Tuning a nanobody against ribosomal protein bS6

The target was bS6, a protein of the small subunit of the bacterial ribosome. Its site was a strand surface mixing hydrophobic and charged side chains, bordered by a loop and a helix.

Target sequence: MAENGRHEYELVYILHPDMDEEGILALNERLGQIVQEQQGEVTTTELWGRRTLAYPIQKHFEGHYVLHRFLLPPEATGEIDRFLRLNENVLRHLMLRLDK

Starting nanobody, numbered sequentially along its chain: EVQLQESGGGLVQAGGSLRLSCAASGRTSRIYFTGWFRQAPGKEREFVAEITLNGVNMYYADSVKGRFTISRDNAKNTVYLQMNSLKPEDTAVYYCAALGLTRDVSVYWGQGTQVTVSS

Computed backbone of the complex, before any changes:
């Protein structure tokens, strides 16, 4: 839902299977801080847990799956994308704008 | 339920080009990653390239970097693989694959399209 010049986004990312729980939570917290710094607000966080990938991603067959939903100004989506793209533990990510 | 239909395979001389297409139909809004795999006779299916639904991120196997380009047209729900500078070792059946990310991860596969590169 758009609110105060912000749109709702859904972000899914898949983390390197060797990350421990502490590292996963620290990354989630760091991402939340970036969203907040960009005038956004995380509304949902779901840890889907470690899952076996249906096909290999960078030769890894497992990964930790995380879903966030957040409100964010559209001009700030690049900062979220850059943070995830530059993190070597993020195997895949996808941010979609929710249209409602 | 998602159906994937590949097209564009064929016979081509080394150094040539082909463009593969993967048209998706059905419940495509949960297909977050779409990509290409290939399998040569007697070998394991191997990753070739992948693109995100929003088209922002692309990933390639080292063996095809600089020669293959993955892209998408979201209006047509179609993903393309432009294959340039083809080599005989690129000969394989190429499969389109799509990764559905809900709480239950799902993978959908096309039927495959043959690419043969003659020397």

Every structure, gain, loss and neutral result here was computed rather than measured.

Initially, the binder's CDR1 and CDR2 lay mainly against target residues Arg92 to Leu96, its CDR3 reached Trp48, Arg51 and Tyr65, and its framework met Tyr55 and Pro56. Each variant was built on the best design so far, the parent sequence.

We began with Asn54→Glu/Leu101→Glu. In CDR2, Asn54 had touched target Leu94 and hydrogen-bonded to the Met95 backbone; in CDR3, Leu101 had rested on target Tyr65. Predicted affinity fell. No reliable binding arrangement emerged, perhaps because charges were costly to bury against these largely nonpolar patches.

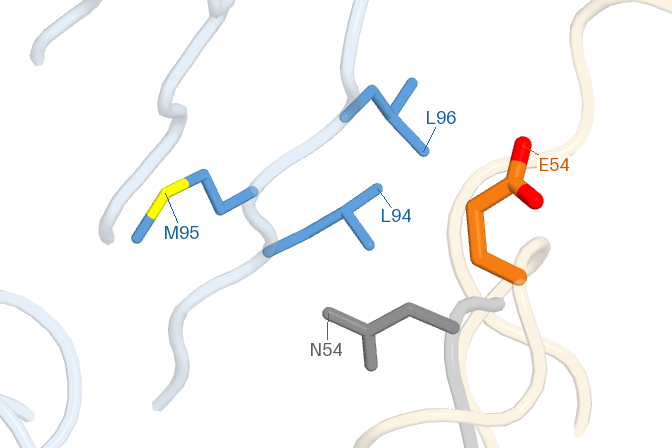
Asn54→Glu near target Leu94, Met95 and Leu96, with the old side chain gray, the new one orange and target residues blue. Only one of the repeated predictions is pictured each time, with dashes for its possible hydrogen bonds; the text goes by what most predictions agree on, which may be fewer bonds.

Phe33→Tyr added a hydroxyl to a CDR1 ring that lay against target Arg92 and His93. This variant was expected to be a weaker binder. Its placement was uncertain; possibly the hydroxyl lacked room or a partner.

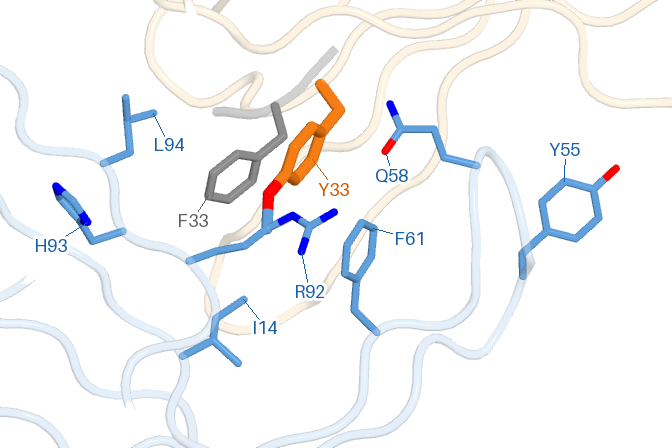
Phe33→Tyr near target Tyr55, Arg92 and His93.

Glu50→Gln/Tyr59→Glu altered two CDR2 residues touching target Arg92. Glu50 had formed a salt bridge with it and a hydrogen bond to target Tyr55. The modelled interaction got weaker, with no dependable pose. Neutralizing the bridge or removing the aromatic ring could each have been responsible.

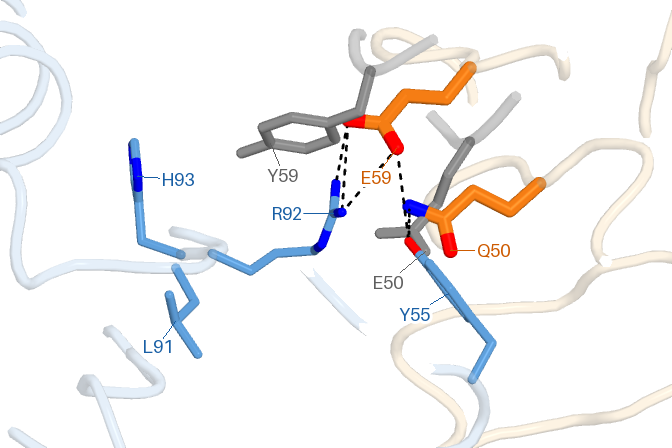
Glu50→Gln/Tyr59→Glu near target Tyr55 and Arg92.

Asn54→Leu/Val105→Tyr replaced the amide bonded to target Met95 and a CDR3 valine touching target Tyr65. The variant was predicted to bind more weakly and could not be placed reliably. Leucine's side chain cannot make that hydrogen bond, and tyrosine may have been too bulky.

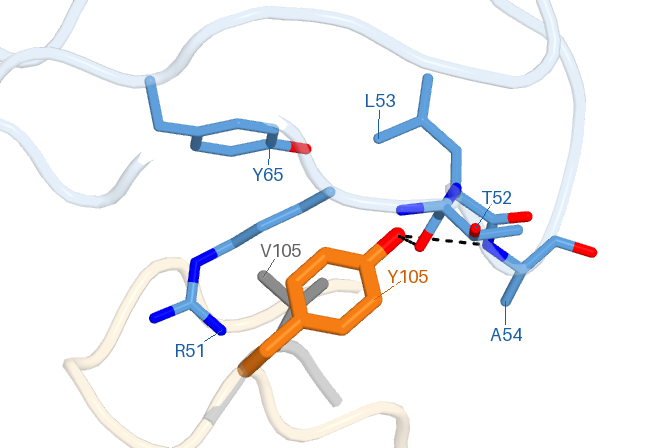
Val105→Tyr near target Arg51, Leu53 and Tyr65.

Phe33→Tyr/Val107→Ile changed the ring beside target Arg92 and His93 together with a CDR3 valine against target Ala54 and Tyr55. Predicted affinity fell, and the pose was again unresolved. The tyrosine had been unfavorable alone, and isoleucine evidently did not rescue it.

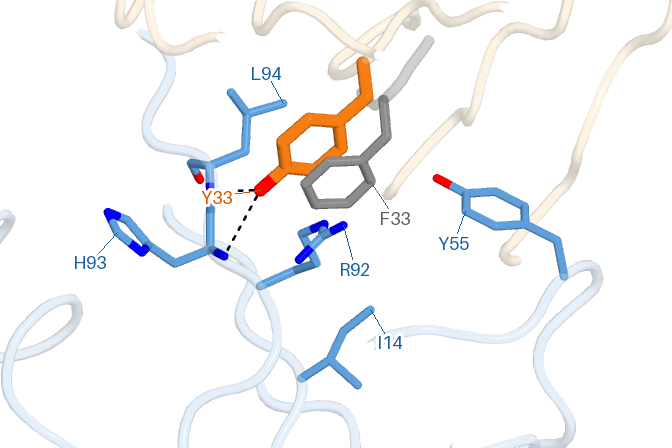
Phe33→Tyr near target Ile14, Arg92 and Leu94.

Tyr32→Leu/Leu53→Ala trimmed two binder residues covering target Leu94 and Leu96. Tyr32, in CDR1, had also touched target Val12 and hydrogen-bonded to Glu10. Predicted affinity was about unchanged, so the parent sequence stayed. Both smaller residues reached only Leu94. CDR3 contacts rearranged, and a new salt bridge from binder Asp104 to target Arg51 may have offset the losses.

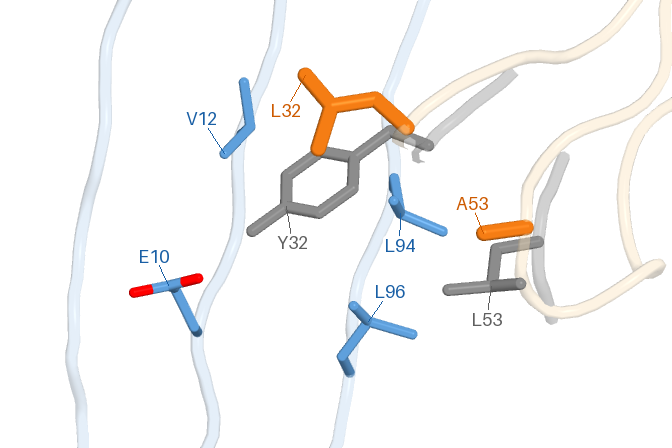
Tyr32→Leu/Leu53→Ala near target Glu10, Val12, Leu94 and Leu96.

Val105→Leu lengthened the side chain against target Tyr65. The modelled interaction held roughly steady, and the replacement was not kept. Leucine also reached target Arg51, apparently to little benefit.

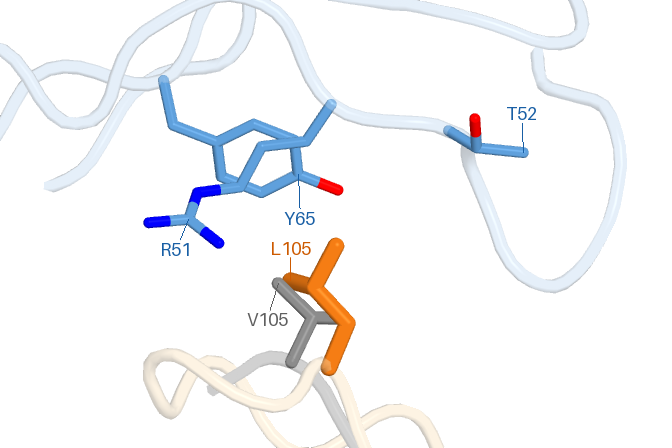
Val105→Leu near target Arg51 and Tyr65.

Arg103→Ser shortened a CDR3 residue that had paired with target Glu46, lain against Trp48 and bonded through its own backbone to Arg51. Predicted affinity rose, and this became the parent sequence. Serine made no persistent contact, while binder Phe37, Phe47 and Glu50 picked up target His60. The local contacts did not explain the gain; perhaps the nanobody settled better without the long arginine.

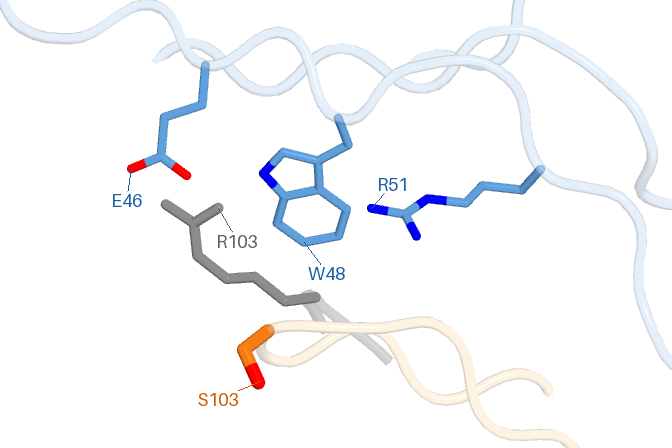
Arg103→Ser near target Glu46, Trp48 and Arg51.

Leu101→Phe/Val105→Ile enlarged two hydrophobic CDR3 residues. In this parent, the leucine touched target Val12, Trp48 and Tyr65, and the valine touched target Leu53 and Tyr65. The variant was predicted to bind more tightly, and both replacements were kept. Phenylalanine retained the same partners, while isoleucine added Trp48 and Arg51. Fuller packing probably helped, though neither replacement was tested alone.

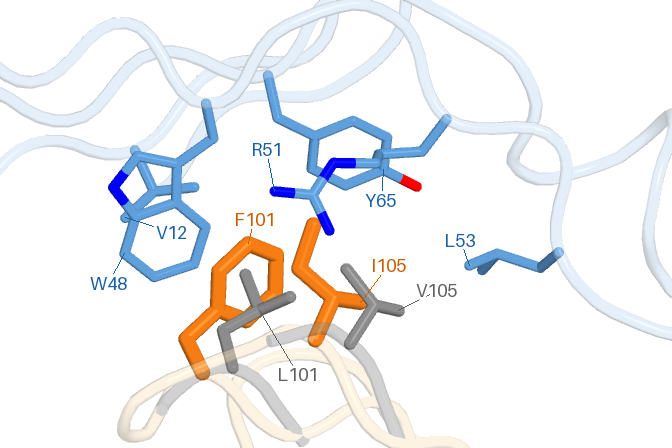
Leu101→Phe/Val105→Ile near target Trp48, Arg51 and Tyr65.

Tyr59→Asp/Phe101→Asn put small polar groups in place of two rings, one against target Arg92 and the other against Val12, Trp48 and Tyr65. The pair was expected to reduce affinity. Aspartate found no lasting partner and asparagine retained only Trp48, suggesting that lost nonpolar coverage outweighed the contacts gained elsewhere in CDR3.

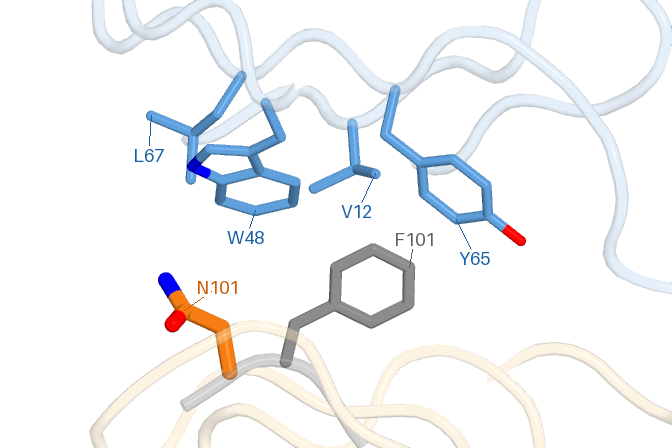
Phe101→Asn near target Val12, Trp48 and Tyr65.

Next came Asn57→Asp/Phe101→Leu/Asp104→Glu/Val107→Gly. In CDR2, Asn57 had hydrogen-bonded to the backbone of target His93. Phe101 had covered the patch around target Trp48, Asp104 had paired with target Arg51, and Val107 had touched target Leu53. The modelled interaction got much stronger, and all four were carried forward.

The nanobody shifted on the site. Asp57 formed a salt bridge with Arg85 on the target helix, Leu101 met target Trp48, Tyr65 and Leu67, the Glu104 backbone bonded to target Arg51, and Gly107 only grazed target Ala54. The new charge pair and a more flexible CDR3 may have favored this seating, but their contributions could not be separated.

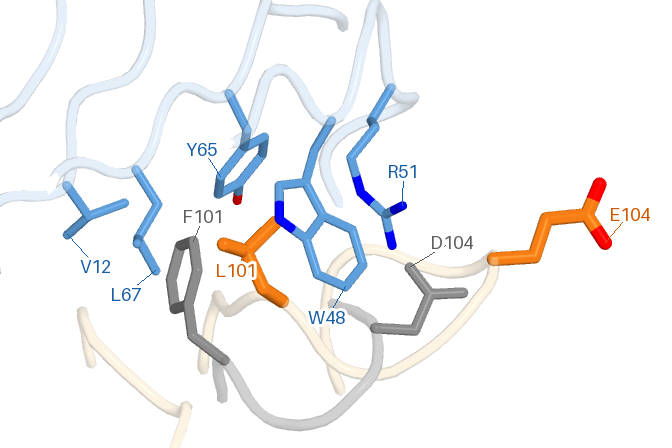
Phe101→Leu/Asp104→Glu near target Trp48, Arg51, Tyr65 and Leu67.

Gly100→Lys/Thr102→Asp changed CDR3 residues that had merely brushed target Tyr65 and Arg51, respectively. The variant was expected to be a stronger binder and became the parent sequence. Lysine had no stable contact, but the Asp102 backbone hydrogen-bonded to Tyr65, and binder Arg30 switched its salt bridge from target Glu46 to Glu10. The benefit may have come through loop shape.

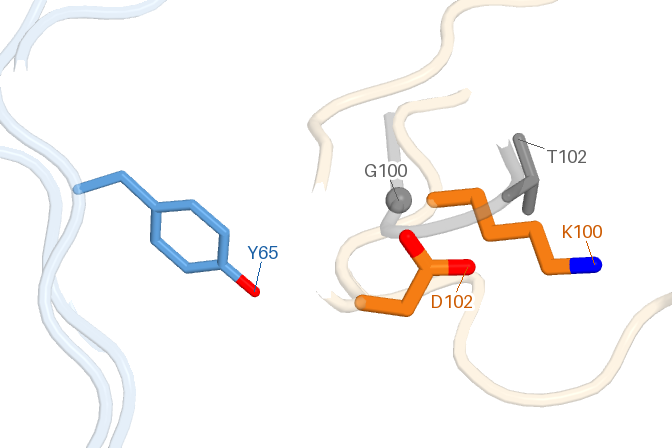
Gly100→Lys/Thr102→Asp near target Tyr65, with the old binder laid onto the new pose.

Asp57→Glu extended the acid that paired with target Arg85 while sitting near the like-charged Asp81. Predicted affinity fell. Glutamate kept both neighbors and added packing and a hydrogen bond with target His93, so its own contacts did not explain the decline. Binder Ile105 lost target Ile14, hinting at a cost elsewhere.

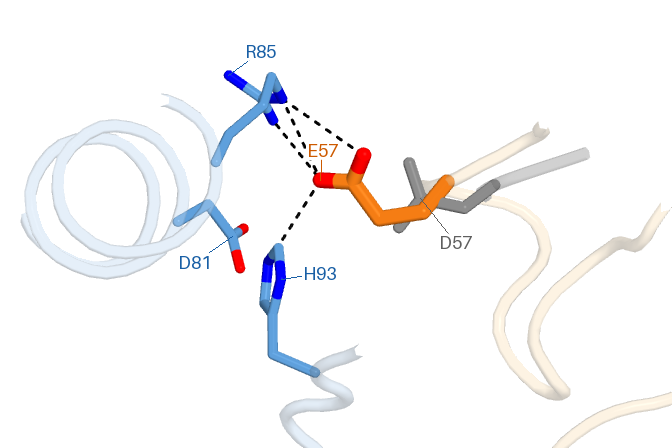
Asp57→Glu near target Asp81, Arg85 and His93.

Asp102→Ser/Gly107→Ala altered the residue whose backbone bonded to target Tyr65 and the glycine skimming target Ala54. This variant was predicted to bind far more weakly. Alanine settled against Ala54, but serine scarcely reached target Trp48, and the Tyr65 bond vanished. Binder Ser103 and Glu104 also lost the interactions they had by then made around target Trp48 and Arg51, suggesting a disturbed loop.

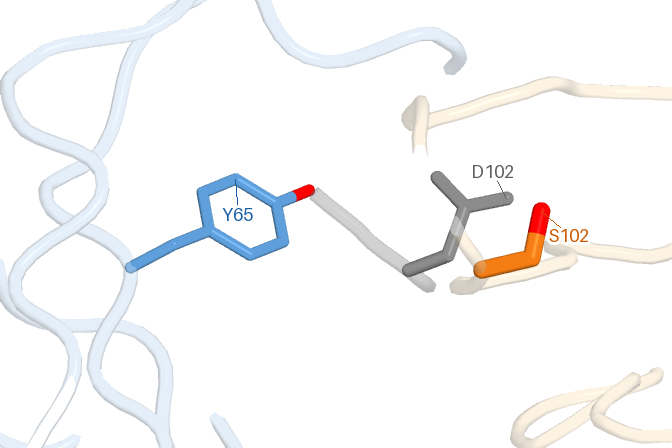
Asp102→Ser near target Tyr65.

In Ser29→Asp/Asp57→Asn/Ile105→Val/Ser106→Lys, the serines, in CDR1 and CDR3, had lacked regular partners. Asp57 had paired with target Arg85, and Ile105 had touched target Ile14, Arg51, Leu53 and Tyr65. Predicted affinity fell sharply. Positions 29 and 106 remained unengaged, asparagine lost the salt bridge, and valine gave up Ile14 and Leu53 while gaining Trp48. Binder Asp102 also lost its backbone bond. Any of these losses could have contributed.

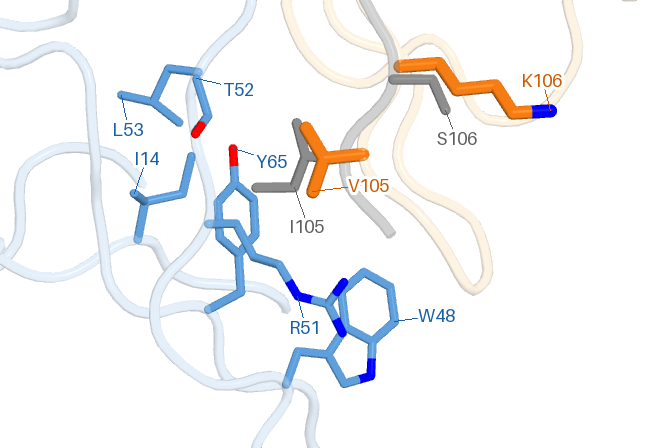
Ile105→Val/Ser106→Lys near target Ile14, Trp48, Arg51, Leu53 and Tyr65.

Phe33→Met/Asn54→Glu replaced the ring against target Arg92, His93 and Leu94, and the amide that bonded to the Met95 backbone between Leu94 and Leu96. The modelled interaction got much weaker. Methionine lost His93, glutamate made only glancing contact, and CDR3 lost backbone bonds. Both original residues plausibly helped seat the nanobody along this strand.

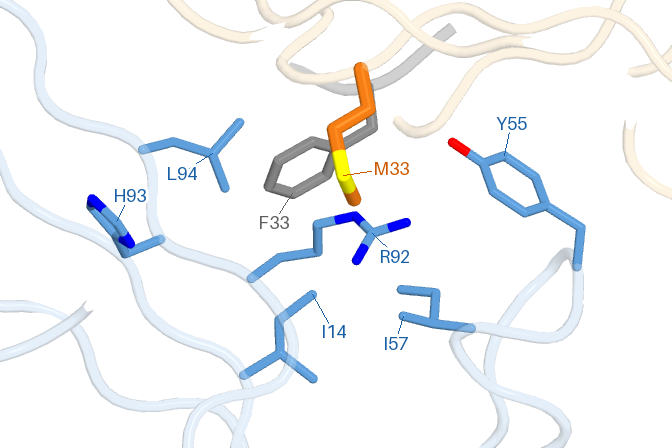
Phe33→Met near target Arg92, His93 and Leu94.

The best design overall carried Asn57→Asp/Gly100→Lys/Thr102→Asp/Arg103→Ser/Asp104→Glu/Val105→Ile/Val107→Gly, with position 101 back at leucine. It was predicted to bind far more tightly than the starting nanobody, through a confidently modelled interface.

Final sequence: EVQLQESGGGLVQAGGSLRLSCAASGRTSRIYFTGWFRQAPGKEREFVAEITLNGVDMYYADSVKGRFTISRDNAKNTVYLQMNSLKPEDTAVYYCAALKLDSEISGYWGQGTQVTVSS

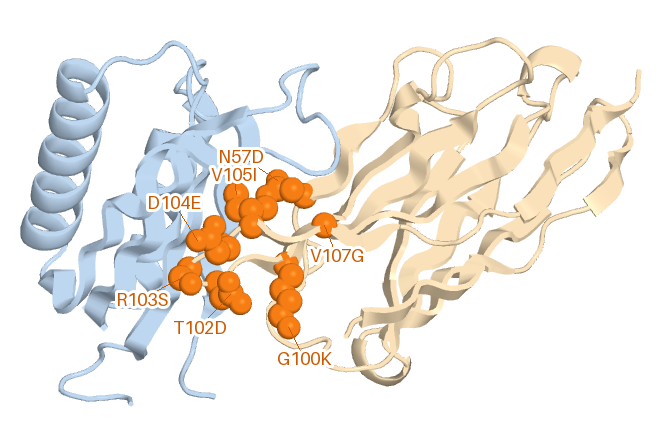
The whole final complex, with the target pale blue, the binder pale orange and side chains that differ from the start as orange spheres.

So what did this target want? Along its Arg92 to Leu96 strand, the predictions favored a binder with aromatic Phe33 and Tyr59, an amide at 54 to meet the backbone, and Glu50 to link target Arg92 and Tyr55. Binder Phe37, Leu99 and Trp109 also packed around that tyrosine, while positions 32 and 53 tolerated trimming. Facing target Arg85, the short acid Asp57 was preferred to glutamate.

In CDR3, the predictions favored hydrophobic residues at 101 and 105 around target Tyr65, a small serine at 103, an acid at 104 facing target Arg51, and a loop containing Asp102 and Gly107. They argued against tyrosine or methionine at binder position 33, glutamate or leucine at 54, acids at 59, polar residues at 101 and tyrosine at 105. Most of those preferences came from combined replacements, so they were firmer for the combinations than for any single position.